# Mutating a minibinder on the surface of a beta-barrel

The binder covers a patch of strands and loops where aliphatic and aromatic side chains mix with small polar and acidic ones. This surface belongs to the target, an outer membrane beta-barrel protein from Hydrogenophaga.

Target sequence: MKKIFVVSMLTLAALSAQAQSMYGDVAYQMFDADLATDPAAVRGIIGYKVNPNLAVEGMLGVGIRDGKDASFAIPTKVKLDRLAGIYAKSSFKLNDAFELYGRLGYVNYKVSATASYGGYSAKVSDSGSDVSYGIGASYYVSPSTSINVDYMDFGDLEGGLAVGVKFSF

Starting binder, 69 residues: MSKKKKEELLEKIKKAYKENKKSKSLKNFSYKATLALLMQIVEDNDDNPEIYEEAKKILEAFIKKRKSR

Folding the sequences together gives this model.
Amino acid sequence: MKKIFVVSMLTLAALSAQAQSMYGDVAYQMFDADLATDPAAVRGIIGYKVNPNLAVEGMLGVGIRDGKDASFAIPTKVKLDRLAGIYAKSSFKLNDAFELYGRLGYVNYKVSATASYGGYSAKVSDSGSDVSYGIGASYYVSPSTSINVDYMDFGDLEGGLAVGVKFSF
Amino acid sequence: MSKKKKEELLEKIKKAYKENKKSKSLKNFSYKATLALLMQIVEDNDDNPEIYEEAKKILEAFIKKRKSR
Repeated sequence: MKKIFVVSMLTLAALSAQAQSMYGDVAYQMFDADLATDPAAVRGIIGYKVNPNLAVEGMLGVGIRDGKDASFAIPTKVKLDRLAGIYAKSSFKLNDAFELYGRLGYVNYKVSATASYGGYSAKVSDSGSDVSYGIGASYYVSPSTSINVDYMDFGDLEGGLAVGVKFSF
Repeated sequence: MSKKKKEELLEKIKKAYKENKKSKSLKNFSYKATLALLMQIVEDNDDNPEIYEEAKKILEAFIKKRKSR
């Protein structure tokens, strides 16, 4: 009986150790919008490695820093209501610590802007979809954790630099 | 007098708004919100020449800035 229990526990441990084809990635995504204050979003990615050089990714983002402008003495705010995307990520290790990657996919977004003056306010919003892509680099601080910097293009919405952390499972 | 001026100003603001409709940049959303605000201010004020002149000044500054690109 004790030998059967030990074998069962070792088998369960081995099955648990095989679940490492997935990763999570959280980043601060900036947008080059040429505003007085450019907007930014938190960007979350869950990825699944098909092989060492290719992954499929789902992305969600929400604005955490509103864009601000005061053109013509009228304060306006630009809000990133949501980003949602799906990507193929291709990656290549240069060495044990450095990895380059590219991302190509499709993004759906919603954006709103509000102008306020003299007790009046007006809001406009729109949604859209576009091809989205990026290029970046990872620096591995451990086998399962990297610091990442990338540039992402979100089509007509434009894009910018992002800095984040990736965790492999 | 002011009703005709109001309607002429609103048409100019609406035209500027439609011409900005084609761009989807984040900056252009800021511009659209400004123009929507001007429309609301002008629509809500039936006989106020001072408000119409201020809205017209803002619209003209907007048009001039866009043309300098």

The binder's helix 2 supplies most of the starting interface, while helix 3 rests against target F72. All structures and changes in binding here come from computation, not experiment. Each design is made from, and compared with, the best one so far, called the reference.

## I41F

What does I41F do in helix 2? It is predicted to weaken binding. Both side chains lie against target Y120, and binder E54 gains a hydrogen bond to target Y117, so the contacts leave the loss unexplained.

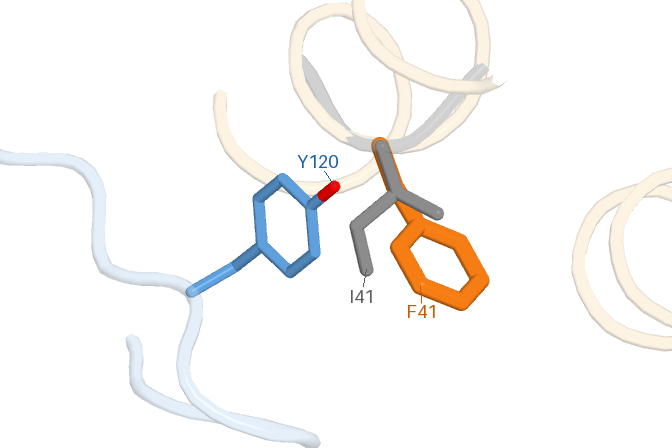
I41F beside target Y120, with the old side chain gray, the new one orange and the target blue. Each close-up shows one of several predicted models, with close polar atoms joined by dashes; the text goes by what most predictions agree on, which may be fewer bonds.

## Y31F and N45V

How does Y31F in helix 2 fare with N45V in the following loop? The pair brings a predicted loss. Binder residue 31 keeps its contact with target F72, while valine cannot make asparagine's hydrogen bond to target Y120. Either mutation could be responsible.

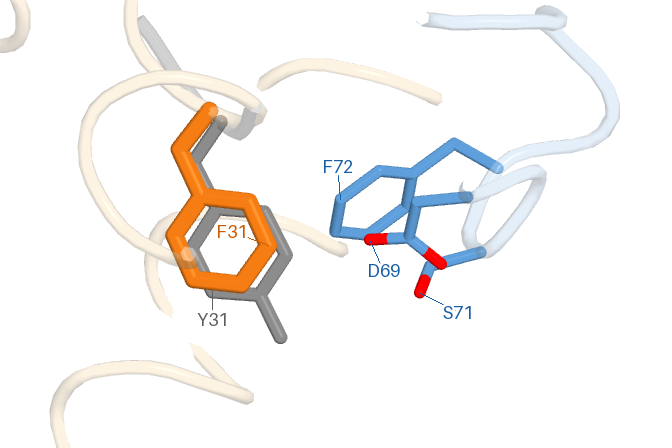
Y31F with target D69, S71 and F72.

## N45T

What about N45T alone? Predicted binding stays about the same. Threonine loses the hydrogen bond to target Y120 and finds no lasting replacement, which suggests that this bond is dispensable here.

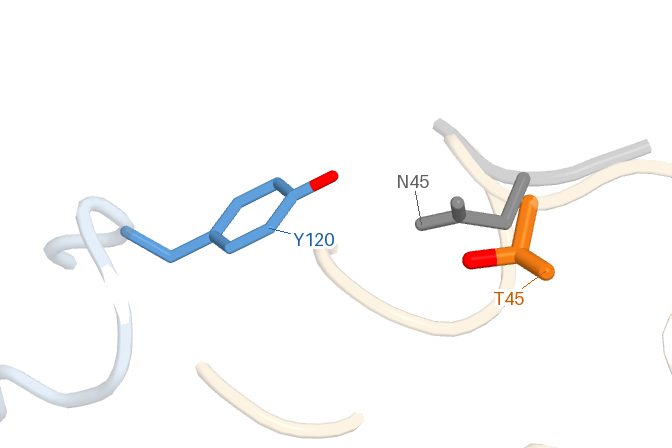
N45T with target Y120.

## K27Y, A33L and F62G

What happens when K27Y and A33L in helix 2 join F62G in helix 3? The design is far less likely to bind, by the model. It cannot be placed reliably on the target, so its new contacts are unknown.

In the reference, binder K27 forms a salt bridge with target D34, binder A33 sits against target A113, T114 and A115, and binder F62 meets target F72. Tyrosine removes a charge, leucine may crowd the strand, and glycine gives up a side chain and tends to destabilize helices. Their effects cannot be separated.

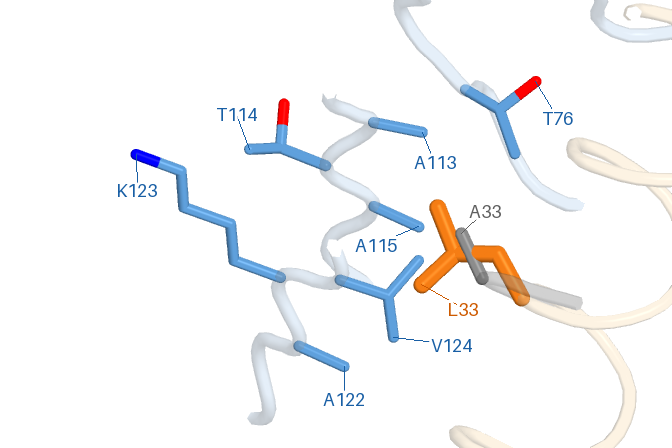
A33L with target A113, T114, A115 and their neighbors.

## D44N

Does D44N, removing a charge at the end of helix 2, matter? Expected affinity is essentially unchanged. Either side chain rests on target Y120, a contact that apparently needs no charge, although binder Q40 loses touch with that tyrosine. The starting binder remains the reference.

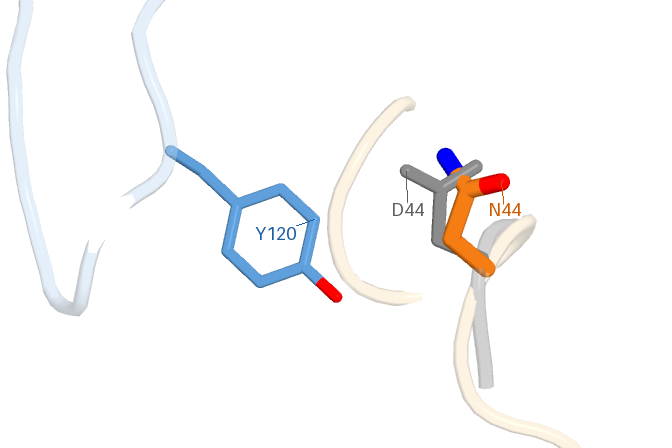
D44N with target Y120.

## F62I

How does F62I in helix 3 fare? It is predicted to strengthen binding, and this design becomes the reference. Isoleucine meets target F72, as phenylalanine does. Elsewhere, binder F29 gains contacts with target S112, V124 and S125, while binder A33 and Q40 lose theirs with target A115 and Y120, respectively. The smaller hydrophobic side chain may let the helices settle differently on the barrel.

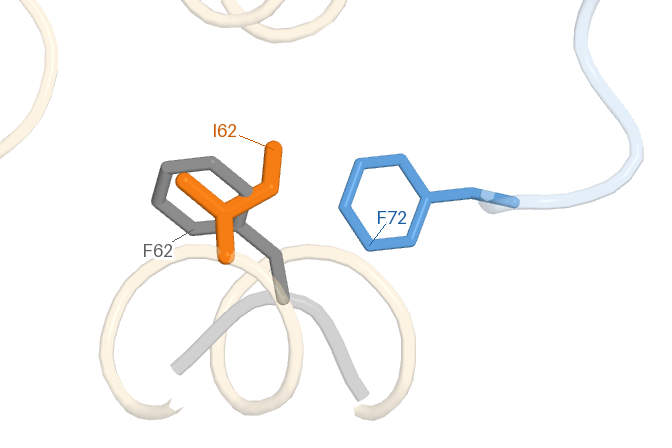
F62I with target F72.

## L26F, T34I and E54F

What follows from L26F and T34I in helix 2, with E54F in helix 3? Together they are expected to enhance affinity, and all three enter the reference.

Binder F26 keeps leucine's contacts with target F31, A33, V78, L80, V111 and L157, and adds P39. Binder I34 lies against target F72, I74 and T76, which threonine only grazes. Binder F54 reaches target Y117, whereas glutamate has no lasting partner. Each mutation covers more of a largely nonpolar surface, a plausible source of the gain, but none is tested alone.

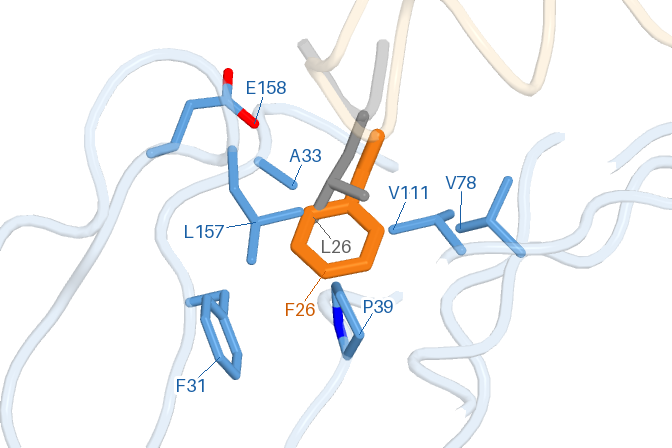
L26F among target F31, A33, P39, V78, V111 and L157.

## K32A and I58L

Do K32A in helix 2 and I58L in helix 3 make a difference? The model finds binding about as likely as before, and neither is kept. Binder residue 32 only skims the target in either form. Binder L58 keeps the contact with target F72 and adds I74, while binder K24 loses a hydrogen bond to the backbone of target S127. Such changes may offset one another.

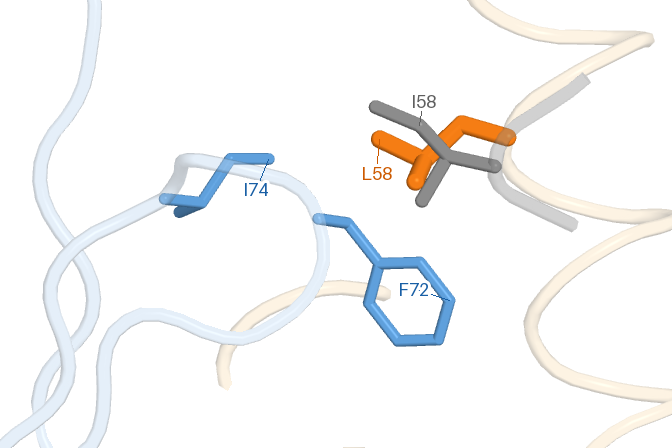
I58L with target F72 and I74.

## F26E and A33G

What is the effect of F26E with A33G, both in helix 2? They are expected to reduce affinity. Glutamate loses the ring's contacts with target F31, L80, V111 and L157, and puts a negative charge near target E158. Glycine gives up alanine's close fit against target A113, T114 and A115. Lost packing, charge repulsion and a more flexible helix could all contribute.

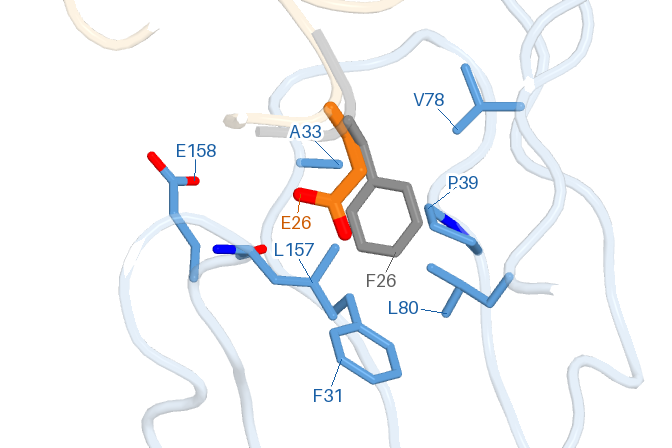
F26E with target F31, V78, L80, L157 and E158.

## K32M and Q40N

How do K32M and Q40N in helix 2 compare with the reference? They give a predicted gain and are carried forward. Methionine, like lysine, only brushes target V124, and asparagine keeps glutamine's hydrogen bond to the backbone of target S121. Binder K21 gains a salt bridge to target D126, but binder R69 loses one to target E158. The contacts offer no clear reason for the improvement.

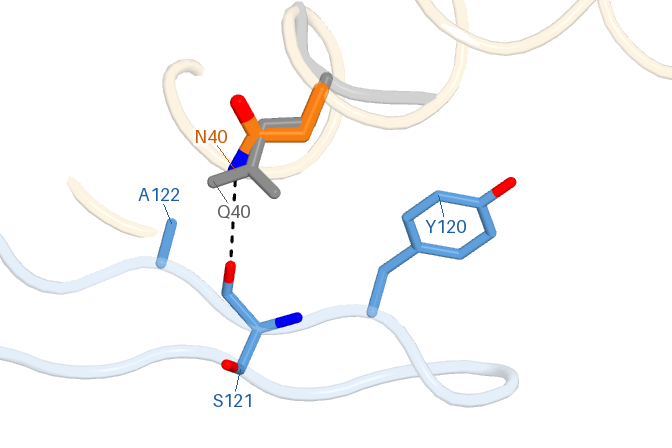
Q40N with target Y120, S121 and A122.

## I41M, I62V and S68N

What comes of I41M in helix 2 with I62V and S68N in helix 3? Predicted affinity holds roughly level, so the reference stands. Binder residue 41 still meets target Y120, binder residue 62 still meets target F72, and neither side chain at 68 has a lasting target contact. Both contacting positions seem to accept another aliphatic residue.

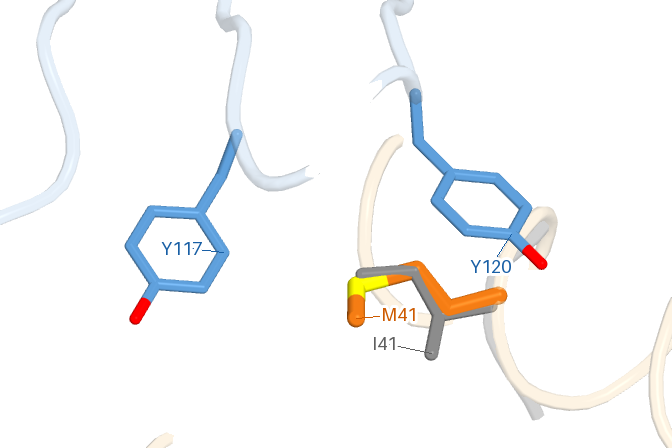
I41M with target Y117 and Y120.

## L37T and I41M

What if I41M comes with L37T, a turn earlier in helix 2? There is no clear predicted gain or loss, and the pair is not retained. Binder L37 spreads across target I74, A115, S116, Y117, Y120 and S121. Threonine covers less but forms hydrogen bonds to the backbone of target A115 and A122, while methionine reaches target Y117 as well as Y120. These additions may compensate for the lost packing.

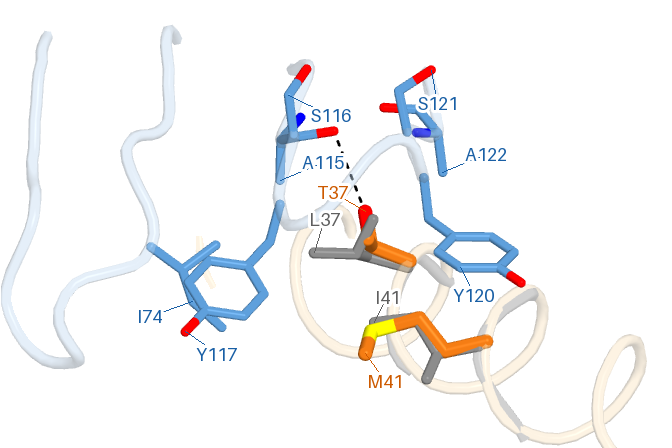
L37T and I41M with target A115, Y117, Y120 and A122.

## L37N and I41V

How do L37N and I41V fare at the same positions? This design is less likely to bind, by the model. Asparagine bonds to the backbone of target A115 and Y120 but loses leucine's contacts with I74, S116 and S121. Valine keeps target Y120 and adds Y117. Binder N40 and N45 lose their hydrogen bonds to the target. The new bonds may not repay these losses and the cost of burying an amide, though valine could also contribute.

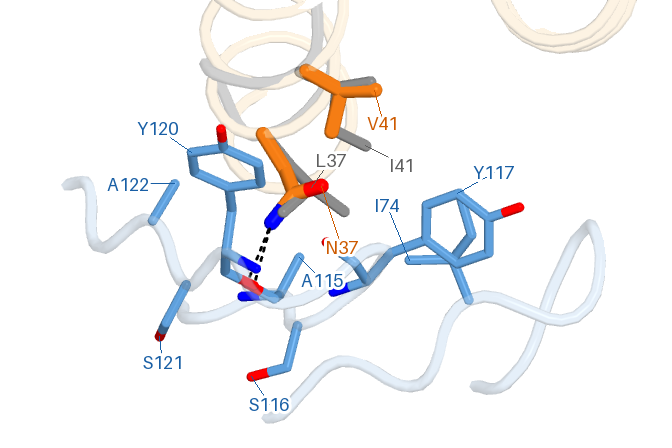
L37N and I41V with target I74, A115, Y117, Y120 and S121.

## N20I, S30A and I62V

What do N20I, S30A and I62V, one in each helix, do together? They leave expected affinity about where it is, and the reference stays. Binder residue 20 has no steady target partner either way, and binder V62 maintains the contact with target F72. Alanine loses serine's hydrogen bond to target T76, which appears nonessential in this combination.

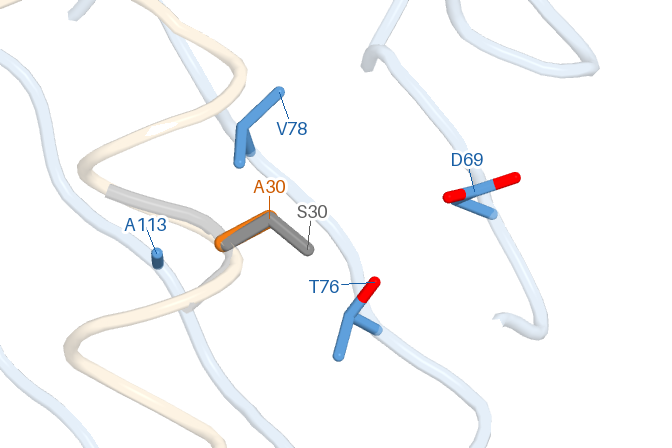
S30A with target D69, T76, V78 and A113.

## L37Q and I41L

What results from L37Q with I41L in helix 2? The mutations are predicted to weaken binding. Glutamine forms hydrogen bonds to the backbone of target A115 and Y120 but gives up contact with I74 and S116. Binder L41 touches target Y117 as well as Y120. As in the design with L37N, binder N40 and N45 lose their hydrogen bonds, hinting that an amide at 37 disturbs its surroundings. Neither design isolates that mutation.

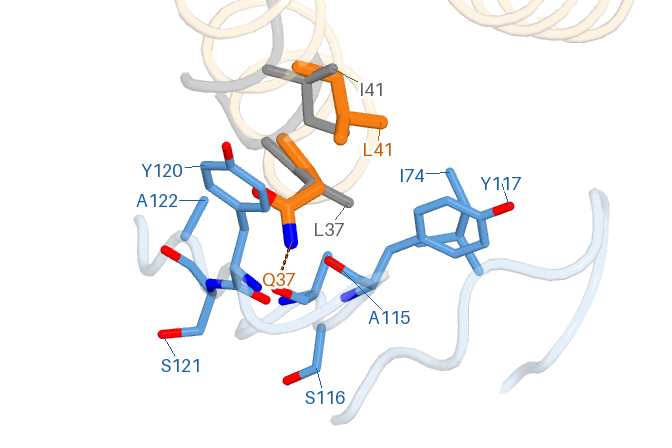
L37Q and I41L with target I74, A115, Y117, Y120 and A122.

## S25T

Does S25T, in the loop before helix 2, change the outlook? Binding is about equally likely, by the model, and serine is retained. Threonine still touches target E158, but the backbone hydrogen bond with target D156 disappears, apparently at little cost.

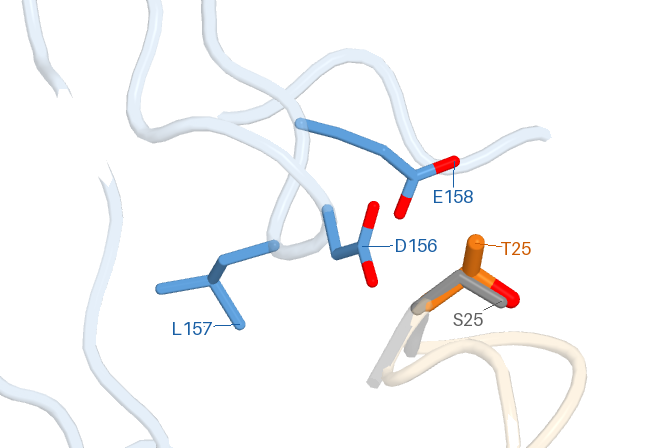
S25T with target D156, L157 and E158.

## K24L

What does K24L do in the same loop? Predicted binding is much the same, and the reference is unchanged. Leucine loses the salt bridge to target D126 but still lies against Y109 and D126. Lysine's hydrocarbon stem may matter more here than its charge.

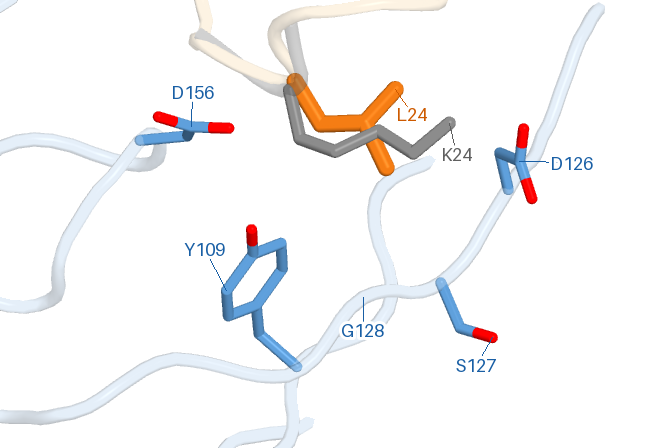
K24L with target Y109, D126 and their neighbors.

## The final design and its interface

The best design is the one that adds K32M and Q40N to F62I, L26F, T34I and E54F. By the model, it is far more likely to bind than the starting binder, and its interface is predicted with confidence.

Final binder: MSKKKKEELLEKIKKAYKENKKSKSFKNFSYMAILALLMNIVEDNDDNPEIYEFAKKILEAIIKKRKSR

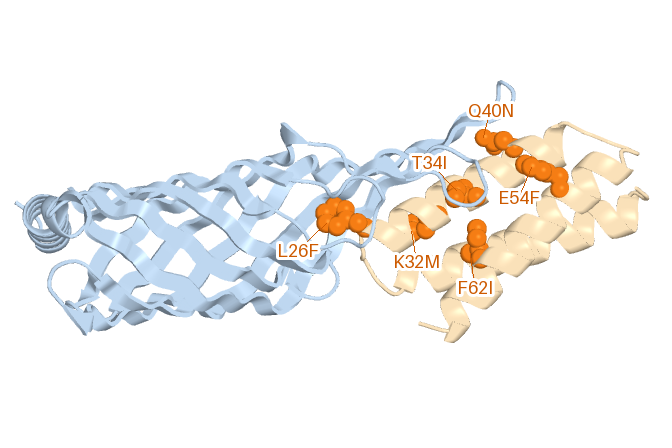
The final complex, with the target pale blue, the binder pale orange and the mutated side chains as orange spheres.

The predictions favor a hydrophobic face on binder helix 2: a large nonpolar residue at 26 for the patch around target V78 and L157, alanine at 33 against the strand, and isoleucine at 34 beside target I74. Near target Y120, binder positions 37 and 41 suit leucine with isoleucine, or threonine with methionine. On helix 3, the predictions favor phenylalanine at 54 against target Y117, and isoleucine or valine at 62 against target F72. Most of these preferences rest on combined mutations.

Polar contacts from binder positions 24, 25, 30 and 45 each appear dispensable. The predictions argue against phenylalanine at 41 and, less separably, against glutamate at 26, leucine or glycine at 33, an amide at 37, tyrosine at 27, glycine at 62, and Y31F paired with N45V.